A histidine on one of the target's helices sits in the middle of this site, with aromatic, aliphatic and acidic binder side chains gathered around it. The target is a DRBM domain-containing protein from Agaricomycetes, possibly just one domain of it, and the binder is an 82-residue minibinder. All structures and binding effects here are computed rather than measured, so they may be mistaken.

Target sequence: MSKTGGTSGLNNYLQNNGLLSALSWKDSTSGPRNAPTWTSVCKINGEERGTGTGTHKHIARDNAADAALKSLTEESAS

Starting binder: SPREEEVIFDVLDLAYDKLQKASGIISSEEFEKAYEFIDSVARLSDEERRAAFEEYAASVSPELAKVILEIGRDFEEGLAKV

Structure prediction before any mutation:
């Protein structure tokens, strides 16, 4: 299974662990309106688990999901 | 074109947001496949993309099909301006 952006991998992890309902996002923009920078924070049970940026919301969310997944899997592996 | 690419990315934001909101009523396999499907068809011609959306919607659960068809309309409306 190839990685098609971090959101898909995070969704799979959360569903397998019964945590999908705990997922929420905080999305914001900064910079010029015609070329904003998106920042997304992935929250699990209200806790910030990953942050990402991008030129569009889905890109920022994918990067935030990657960070969150790395954090979650590192926690469980130890 | 750069303008067309910008519109495609804007519509993708809408599409993935709708898919994420539906993630709780579909399986993780359906979510992943739909995510890949949307990415794969974004740059097709209007005719090809419409046909792809209709075909995909017919092959999935009714809940996902509704979301998929909404996304297909978002692509049509967004790219009609380019």

That histidine is His58. From binder helix 1, Phe9, Leu12 and Tyr16 rest against it, Asp13 hydrogen bonds to it, and Asp17 forms a salt bridge with target Arg61. From binder helix 2, Ser28, Phe31 and Tyr35 cover the target helix running from Thr7 to Gln15. Each round edits the incumbent, meaning the best design so far.

In round 1, the D13N, S23V variant is predicted to bind far worse. Binder Asp13 hydrogen bonds to the backbone of target Lys57 and His58, while binder Ser23 reaches target Gln15 through its backbone. The variant cannot be placed reliably. Backbone NH groups suit a carboxylate, so I suspect the neutral asparagine, though the edits are not separated.

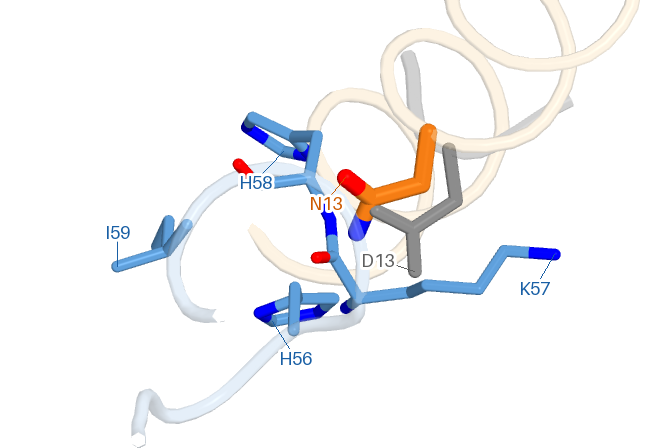
D13N laid onto the incumbent's pose, with the old side chain gray, the new one orange, and target His56, Lys57, His58 and Ile59 blue. In every panel, a dashed line is a polar contact in that particular model; the description keeps to bonds found in a majority of the models.

Round 2 brings G24L and E55R, which boost predicted binding and are both carried forward. Binder Gly24 only grazes target Leu20, whereas leucine extends from helix 1 to lie against Leu20 and Ser21. Burying that nonpolar surface is a plausible gain. Position 55, in binder helix 3, has no lasting target contact with either residue, but it may still contribute.

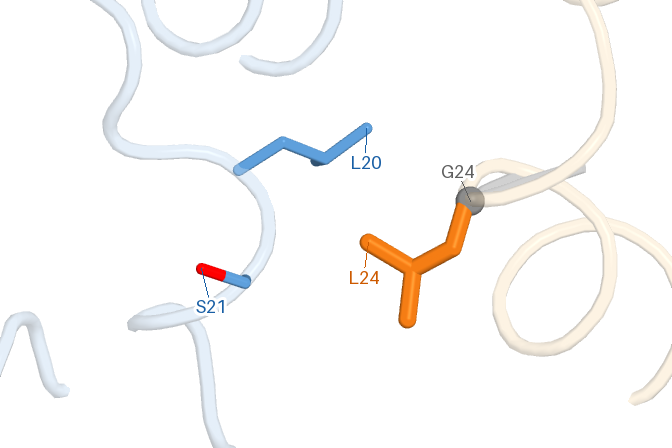
G24L beside target Leu20 and Ser21.

For modelled binding, Y16T with D17E in round 3 is very harmful, leaving no dependable complex. In the incumbent, Tyr16 leans on target His58 and Asp17 pairs with target Arg61. Threonine lacks the broad ring, and glutamate holds the same charge farther out, so either could spoil the fit.

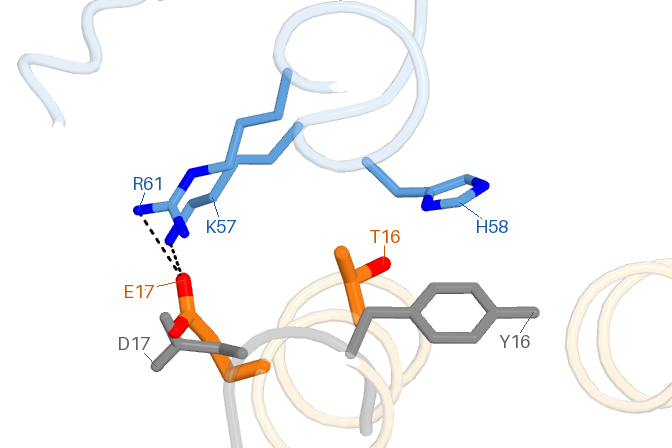
D17E and Y16T with target Lys57, His58 and Arg61.

With F9T, I26N and Y35Q in round 4, the binder's predicted hold loosens sharply and its position becomes uncertain. Beforehand, binder Phe9 covers target His56, His58 and Ile59, the backbone of loop residue Ile26 bonds to target Gln15, and Tyr35 lies on target Thr7 while hydrogen bonding to Asp62. All three edits give up hydrophobic surface, and none can be singled out.

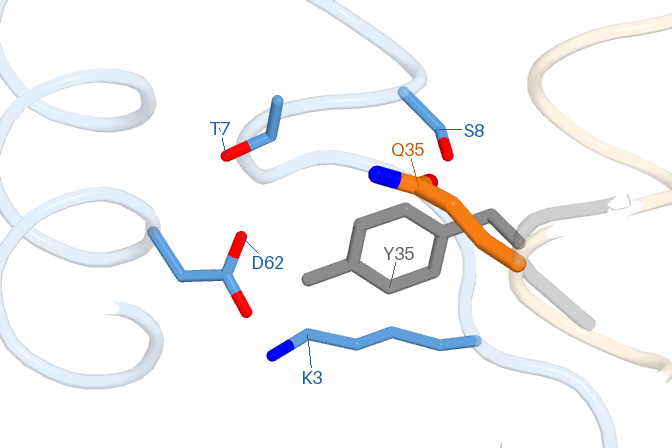
Y35Q on the incumbent's pose, near target Thr7, Ser8 and Asp62.

The L12A, I26F variant of round 5 is expected to bind much more weakly, with no clear docking arrangement. Alanine would shorten binder Leu12's reach toward target His58. Binder Ile26 meets target Gln15 through its backbone, so any harm from phenylalanine may come from reshaping the loop.

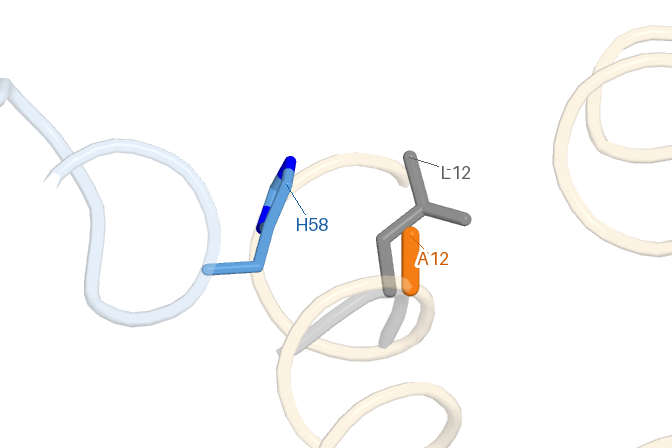
L12A on the incumbent's pose, facing target His58.

In round 6, D13S, D17H and F31I greatly reduce predicted binding, and no trustworthy pose emerges. The edits remove the carboxylates facing target Lys57, His58 and Arg61, along with the ring spread over target Thr7, Ser8 and Asn11. Both contacting binder helices change at once, so the blame cannot be divided.

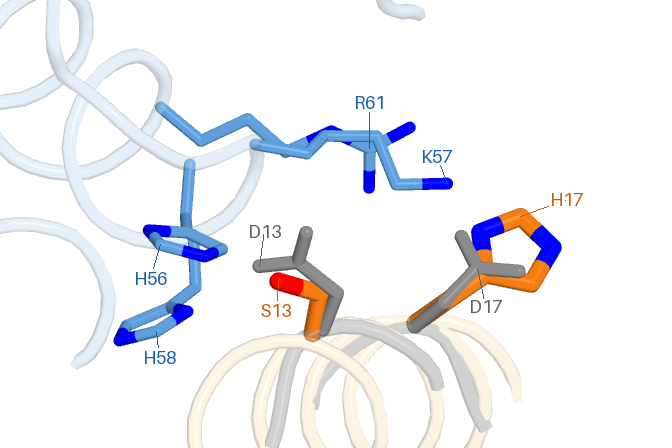
D13S and D17H on the incumbent's pose, with target His56, Lys57, His58 and Arg61.

Round 7's pair, F9M and E36N, is strongly detrimental to computed binding. Binder Phe9 sits against target His56, His58 and Ile59, and Glu36 in helix 2 just brushes target Ser2. The variant has no reliable placement, which these contacts do not readily explain, since methionine stays hydrophobic and position 36 is peripheral.

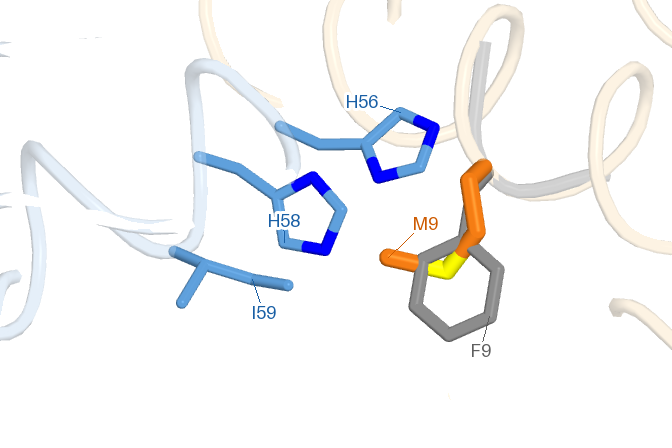
F9M on the incumbent's pose, beside target His56, His58 and Ile59.

With D13Y alone in round 8, the modelled grip weakens drastically. Binder Asp13 tucks against target His56 and Lys57, bonding to the backbone of Lys57 and His58 as well as the His58 side chain. An aspartate is a natural cap for exposed NH groups at the start of a helix. Tyrosine is bulky and uncharged, which probably explains why the variant finds no settled position.

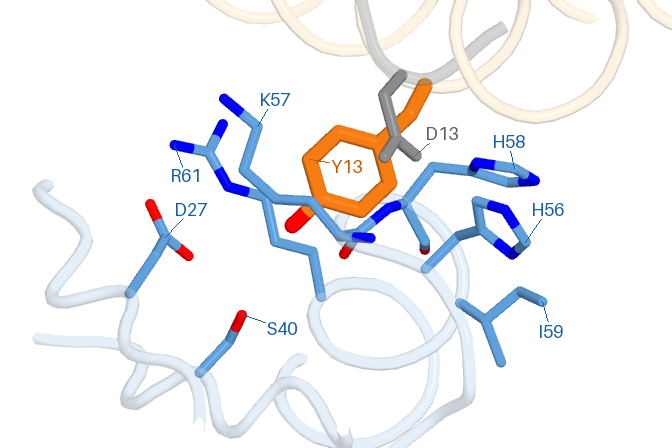
D13Y on the incumbent's pose, among target residues including His56, Lys57, His58 and Arg61.

Round 9's variant, Q20Y with L24S, is predicted to bind far worse and cannot be docked convincingly. Binder Gln20, on helix 1, lightly touches target Thr7, Asn11, Leu20, Leu23, Trp25 and Arg61, so tyrosine may crowd an enclosed spot. Serine also gives up the leucine surface that meets target Leu20 and Ser21.

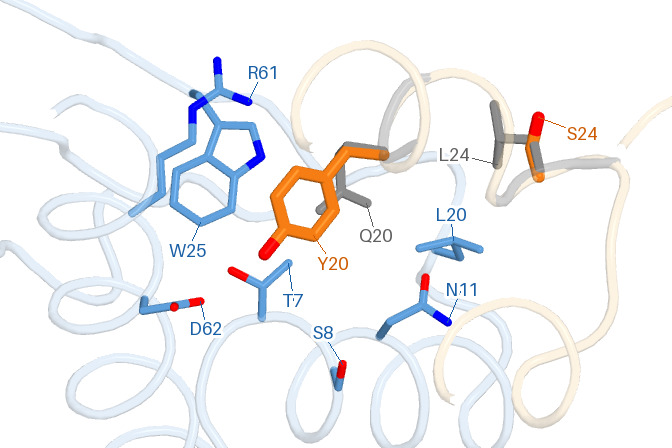
Q20Y and L24S on the incumbent's pose, with target residues including Asn11, Leu20, Trp25 and Arg61.

In round 10, F9G, Y35M and E36N cut predicted binding severely, leaving the pose unresolved. The binder loses its ring beside target His56, His58 and Ile59, and changes a marginal neighbour of target Ser2. Methionine also cannot donate binder Tyr35's hydrogen bond to target Asp62, a plausible cause that this round does not isolate.

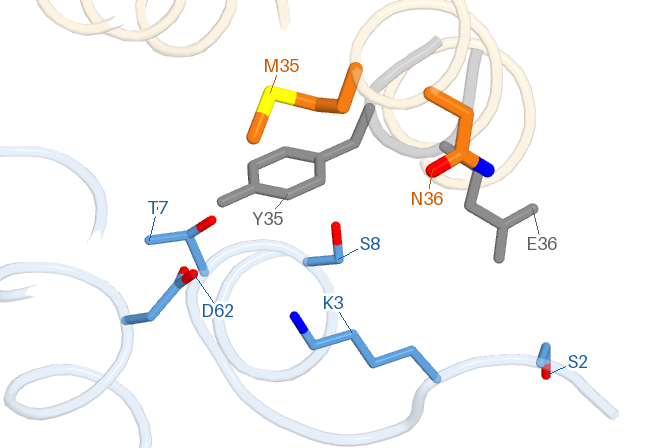
Y35M and E36N near target Ser2, Thr7, Ser8 and Asp62.

For expected binding, D10F with D39R in round 11 is very damaging, and no credible complex results. Binder Asp10 hydrogen bonds to target His56, which a phenylalanine side chain cannot replicate, while binder Asp39 only skims target Met1. The lost bond, the shift toward positive charge, or both could be responsible.

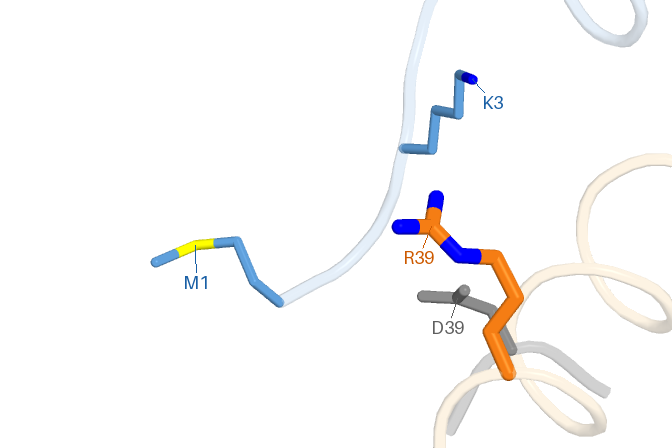
D39R on the incumbent's pose, near target Met1 and Lys3.

With R43K in round 12, the predicted hold is essentially unchanged, and the incumbent stays. This binder loop position keeps its charge and makes no persistent target contact either way. Elsewhere, binder Phe9 loses its contact with target Ile59 at no evident cost.

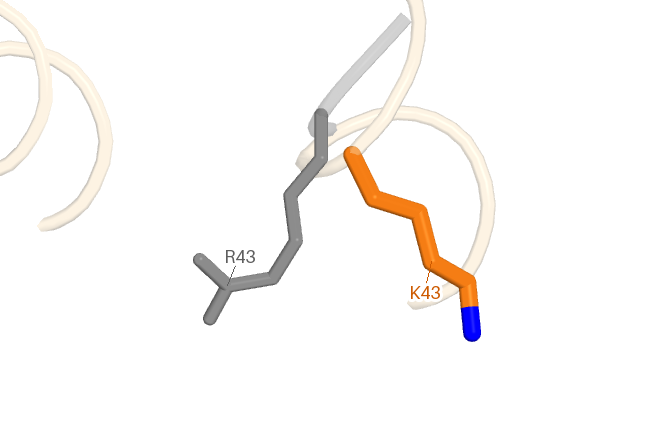
R43K, with no target residue close enough to draw.

The L12S, Q20T, L24Y variant in round 13 is computed to bind much worse, with no well-defined pose. Along binder helix 1, serine replaces the leucine against target His58, a shorter, branched threonine replaces the loosely enclosed Gln20, and a large ring replaces the leucine on target Leu20 and Ser21. Lost packing, crowding and a less stable helix are all possible.

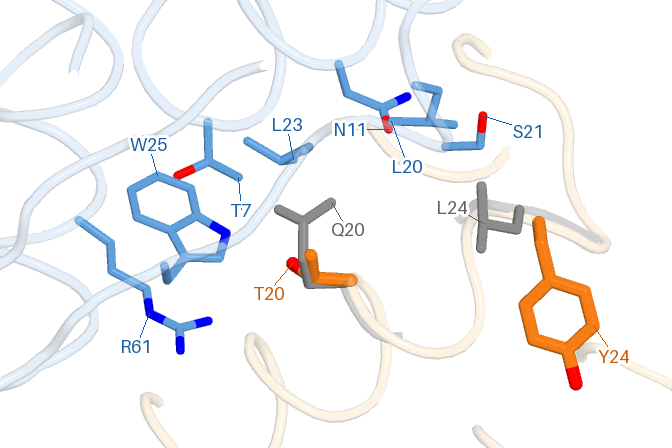
Q20T and L24Y on the incumbent's pose, with target residues including Asn11, Leu20, Ser21 and Trp25.

In round 14, E4R, F9G and E36K boost predicted binding greatly, and all three enter the incumbent. Binder Gly9 barely reaches target His56 and His58, where phenylalanine made real contact. Binder Lys36 drops the faint touch on target Ser2, and position 4 has no steady contact before or after. What appears is a backbone hydrogen bond between binder Glu6 and target His56. Removing the ring may let helix 1 settle differently, and the two charge reversals may also matter. F9G was part of the round 10 loss too, so the accompanying edits clearly count.

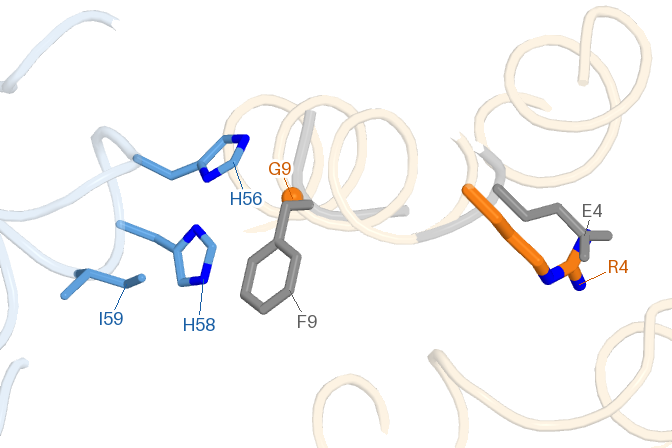
F9G and E4R with target His56, His58 and Ile59.

On its own in round 15, D13S is highly harmful to modelled binding, and the binder's placement becomes unreliable. Serine is small, so crowding is an unlikely explanation. More probably, a short, neutral hydroxyl cannot reproduce the carboxylate's hydrogen bonds to target Lys57 and His58, a reading that also fits the neutral asparagine and tyrosine.

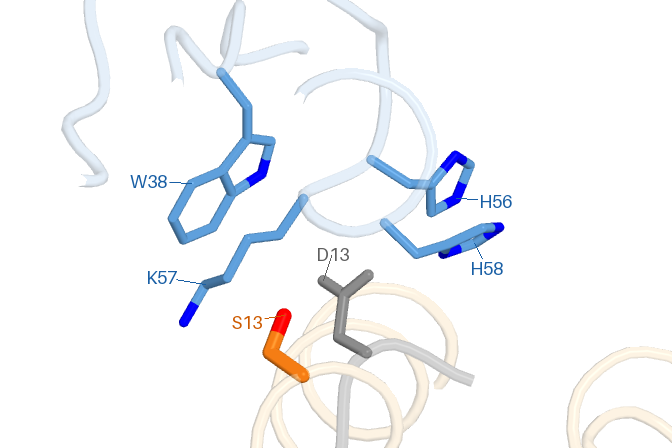
D13S with target Trp38, His56, Lys57 and His58.

With E63V in round 16, the predicted hold tightens, and the edit is kept. Position 63 lies in binder helix 4, and neither glutamate nor valine makes a sustained target contact. The contacts do not explain the gain, though an effect on the binder's fold or net charge is conceivable.

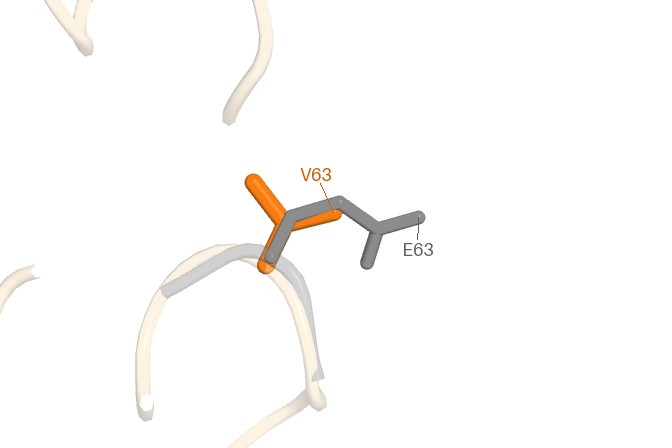
E63V, with no target residue near enough to show.

Round 17's Y35M, R43K variant is predicted to bind far worse and has no convincing bound arrangement. R43K, away from the interface, was neutral in an earlier incumbent, which points to Y35M. Methionine is hydrophobic but offers neither the flat ring against target Thr7 nor the hydroxyl for target Asp62.

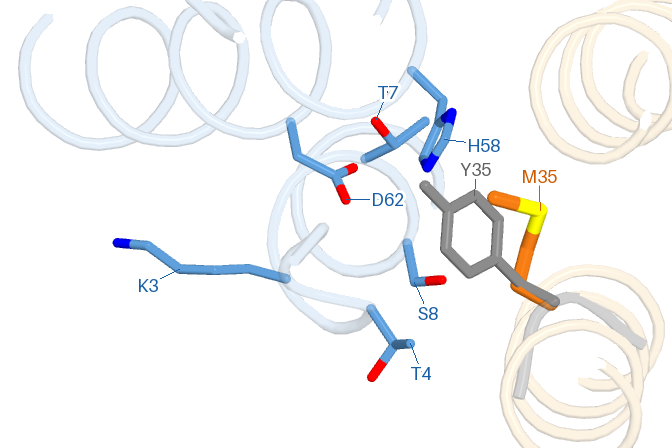
Y35M on the incumbent's pose, with target residues including Thr7, His58 and Asp62.

In round 18, S28Q and D39L sharply reduce expected binding, leaving the geometry in doubt. Binder Ser28 fits against target Asn12 and Gln15, hydrogen bonding to the first and making a backbone bond with the second. Glutamine may be too long for so close an approach. Binder Asp39 only grazes target Ser2, but both variants that replace it fare badly, so it cannot be cleared.

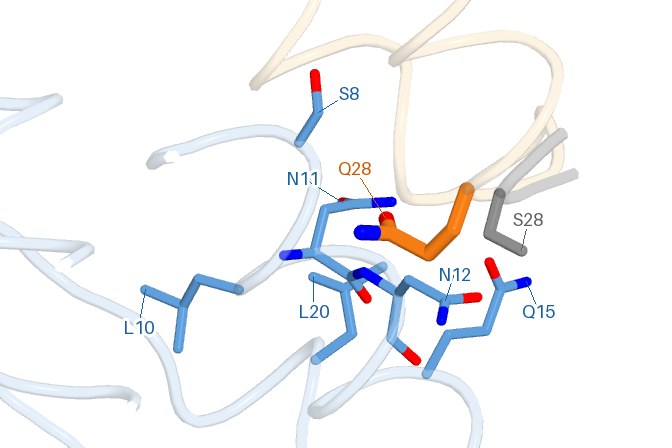
S28Q on the incumbent's pose, with target residues including Asn11, Asn12 and Gln15.

For predicted binding, round 19's E6R, G9M and V41A are together inconsequential, so they are not adopted. Binder Met9 restores packing against target His56, His58 and Ile59, while Arg6 loses the backbone bond to His56 and keeps only a light touch. Position 41 in binder helix 2 stays off the interface. The gain and the loss may simply cancel.

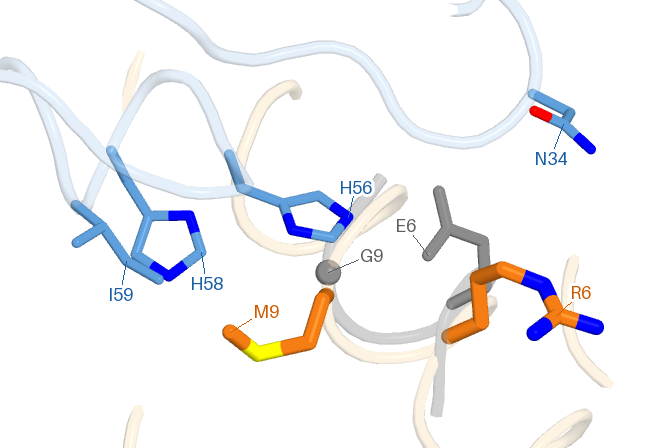
G9M and E6R with target Asn34, His56, His58 and Ile59.

The best design overall is the round 16 incumbent, carrying E4R, F9G, G24L, E36K, E55R and E63V. It is predicted to bind far better than the start, with a confidently modelled interface.

Final binder: SPRREEVIGDVLDLAYDKLQKASLIISSEEFEKAYKFIDSVARLSDEERRAAFERYAASVSPVLAKVILEIGRDFEEGLAKV

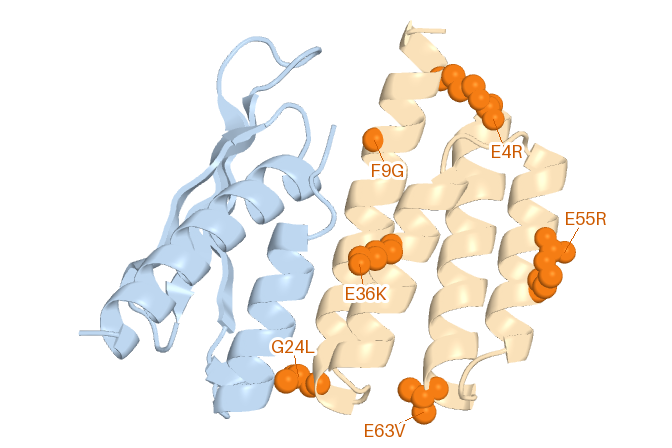
The whole final complex, with the target pale blue, the binder pale orange, and side chains that differ from the start as orange spheres.

Against this target, the predictions most clearly favor an aspartate at binder position 13, facing the backbone of target Lys57 and His58. Next comes a tyrosine at 35, spanning target Thr7 and Asp62. On weaker evidence from combined edits, they favor keeping binder Leu12 and Tyr16 around target His58, Asp10 at target His56, and Asp17 paired with target Lys57 and Arg61. The same goes for a small, polar Ser28 at target Asn12 and Gln15, an aromatic Phe31 over target Thr7, Ser8 and Asn11, and a leucine at 24 against target Leu20 and Ser21.

Binder position 9 need not be large, since glycine and methionine each appear in both strong and weak predicted binders, and positions off the interface, such as 63, can help. What the predictions argue against is neutralizing Asp13, replacing Tyr35's ring and hydroxyl, and, more tentatively, changing Gln20 or lengthening Ser28.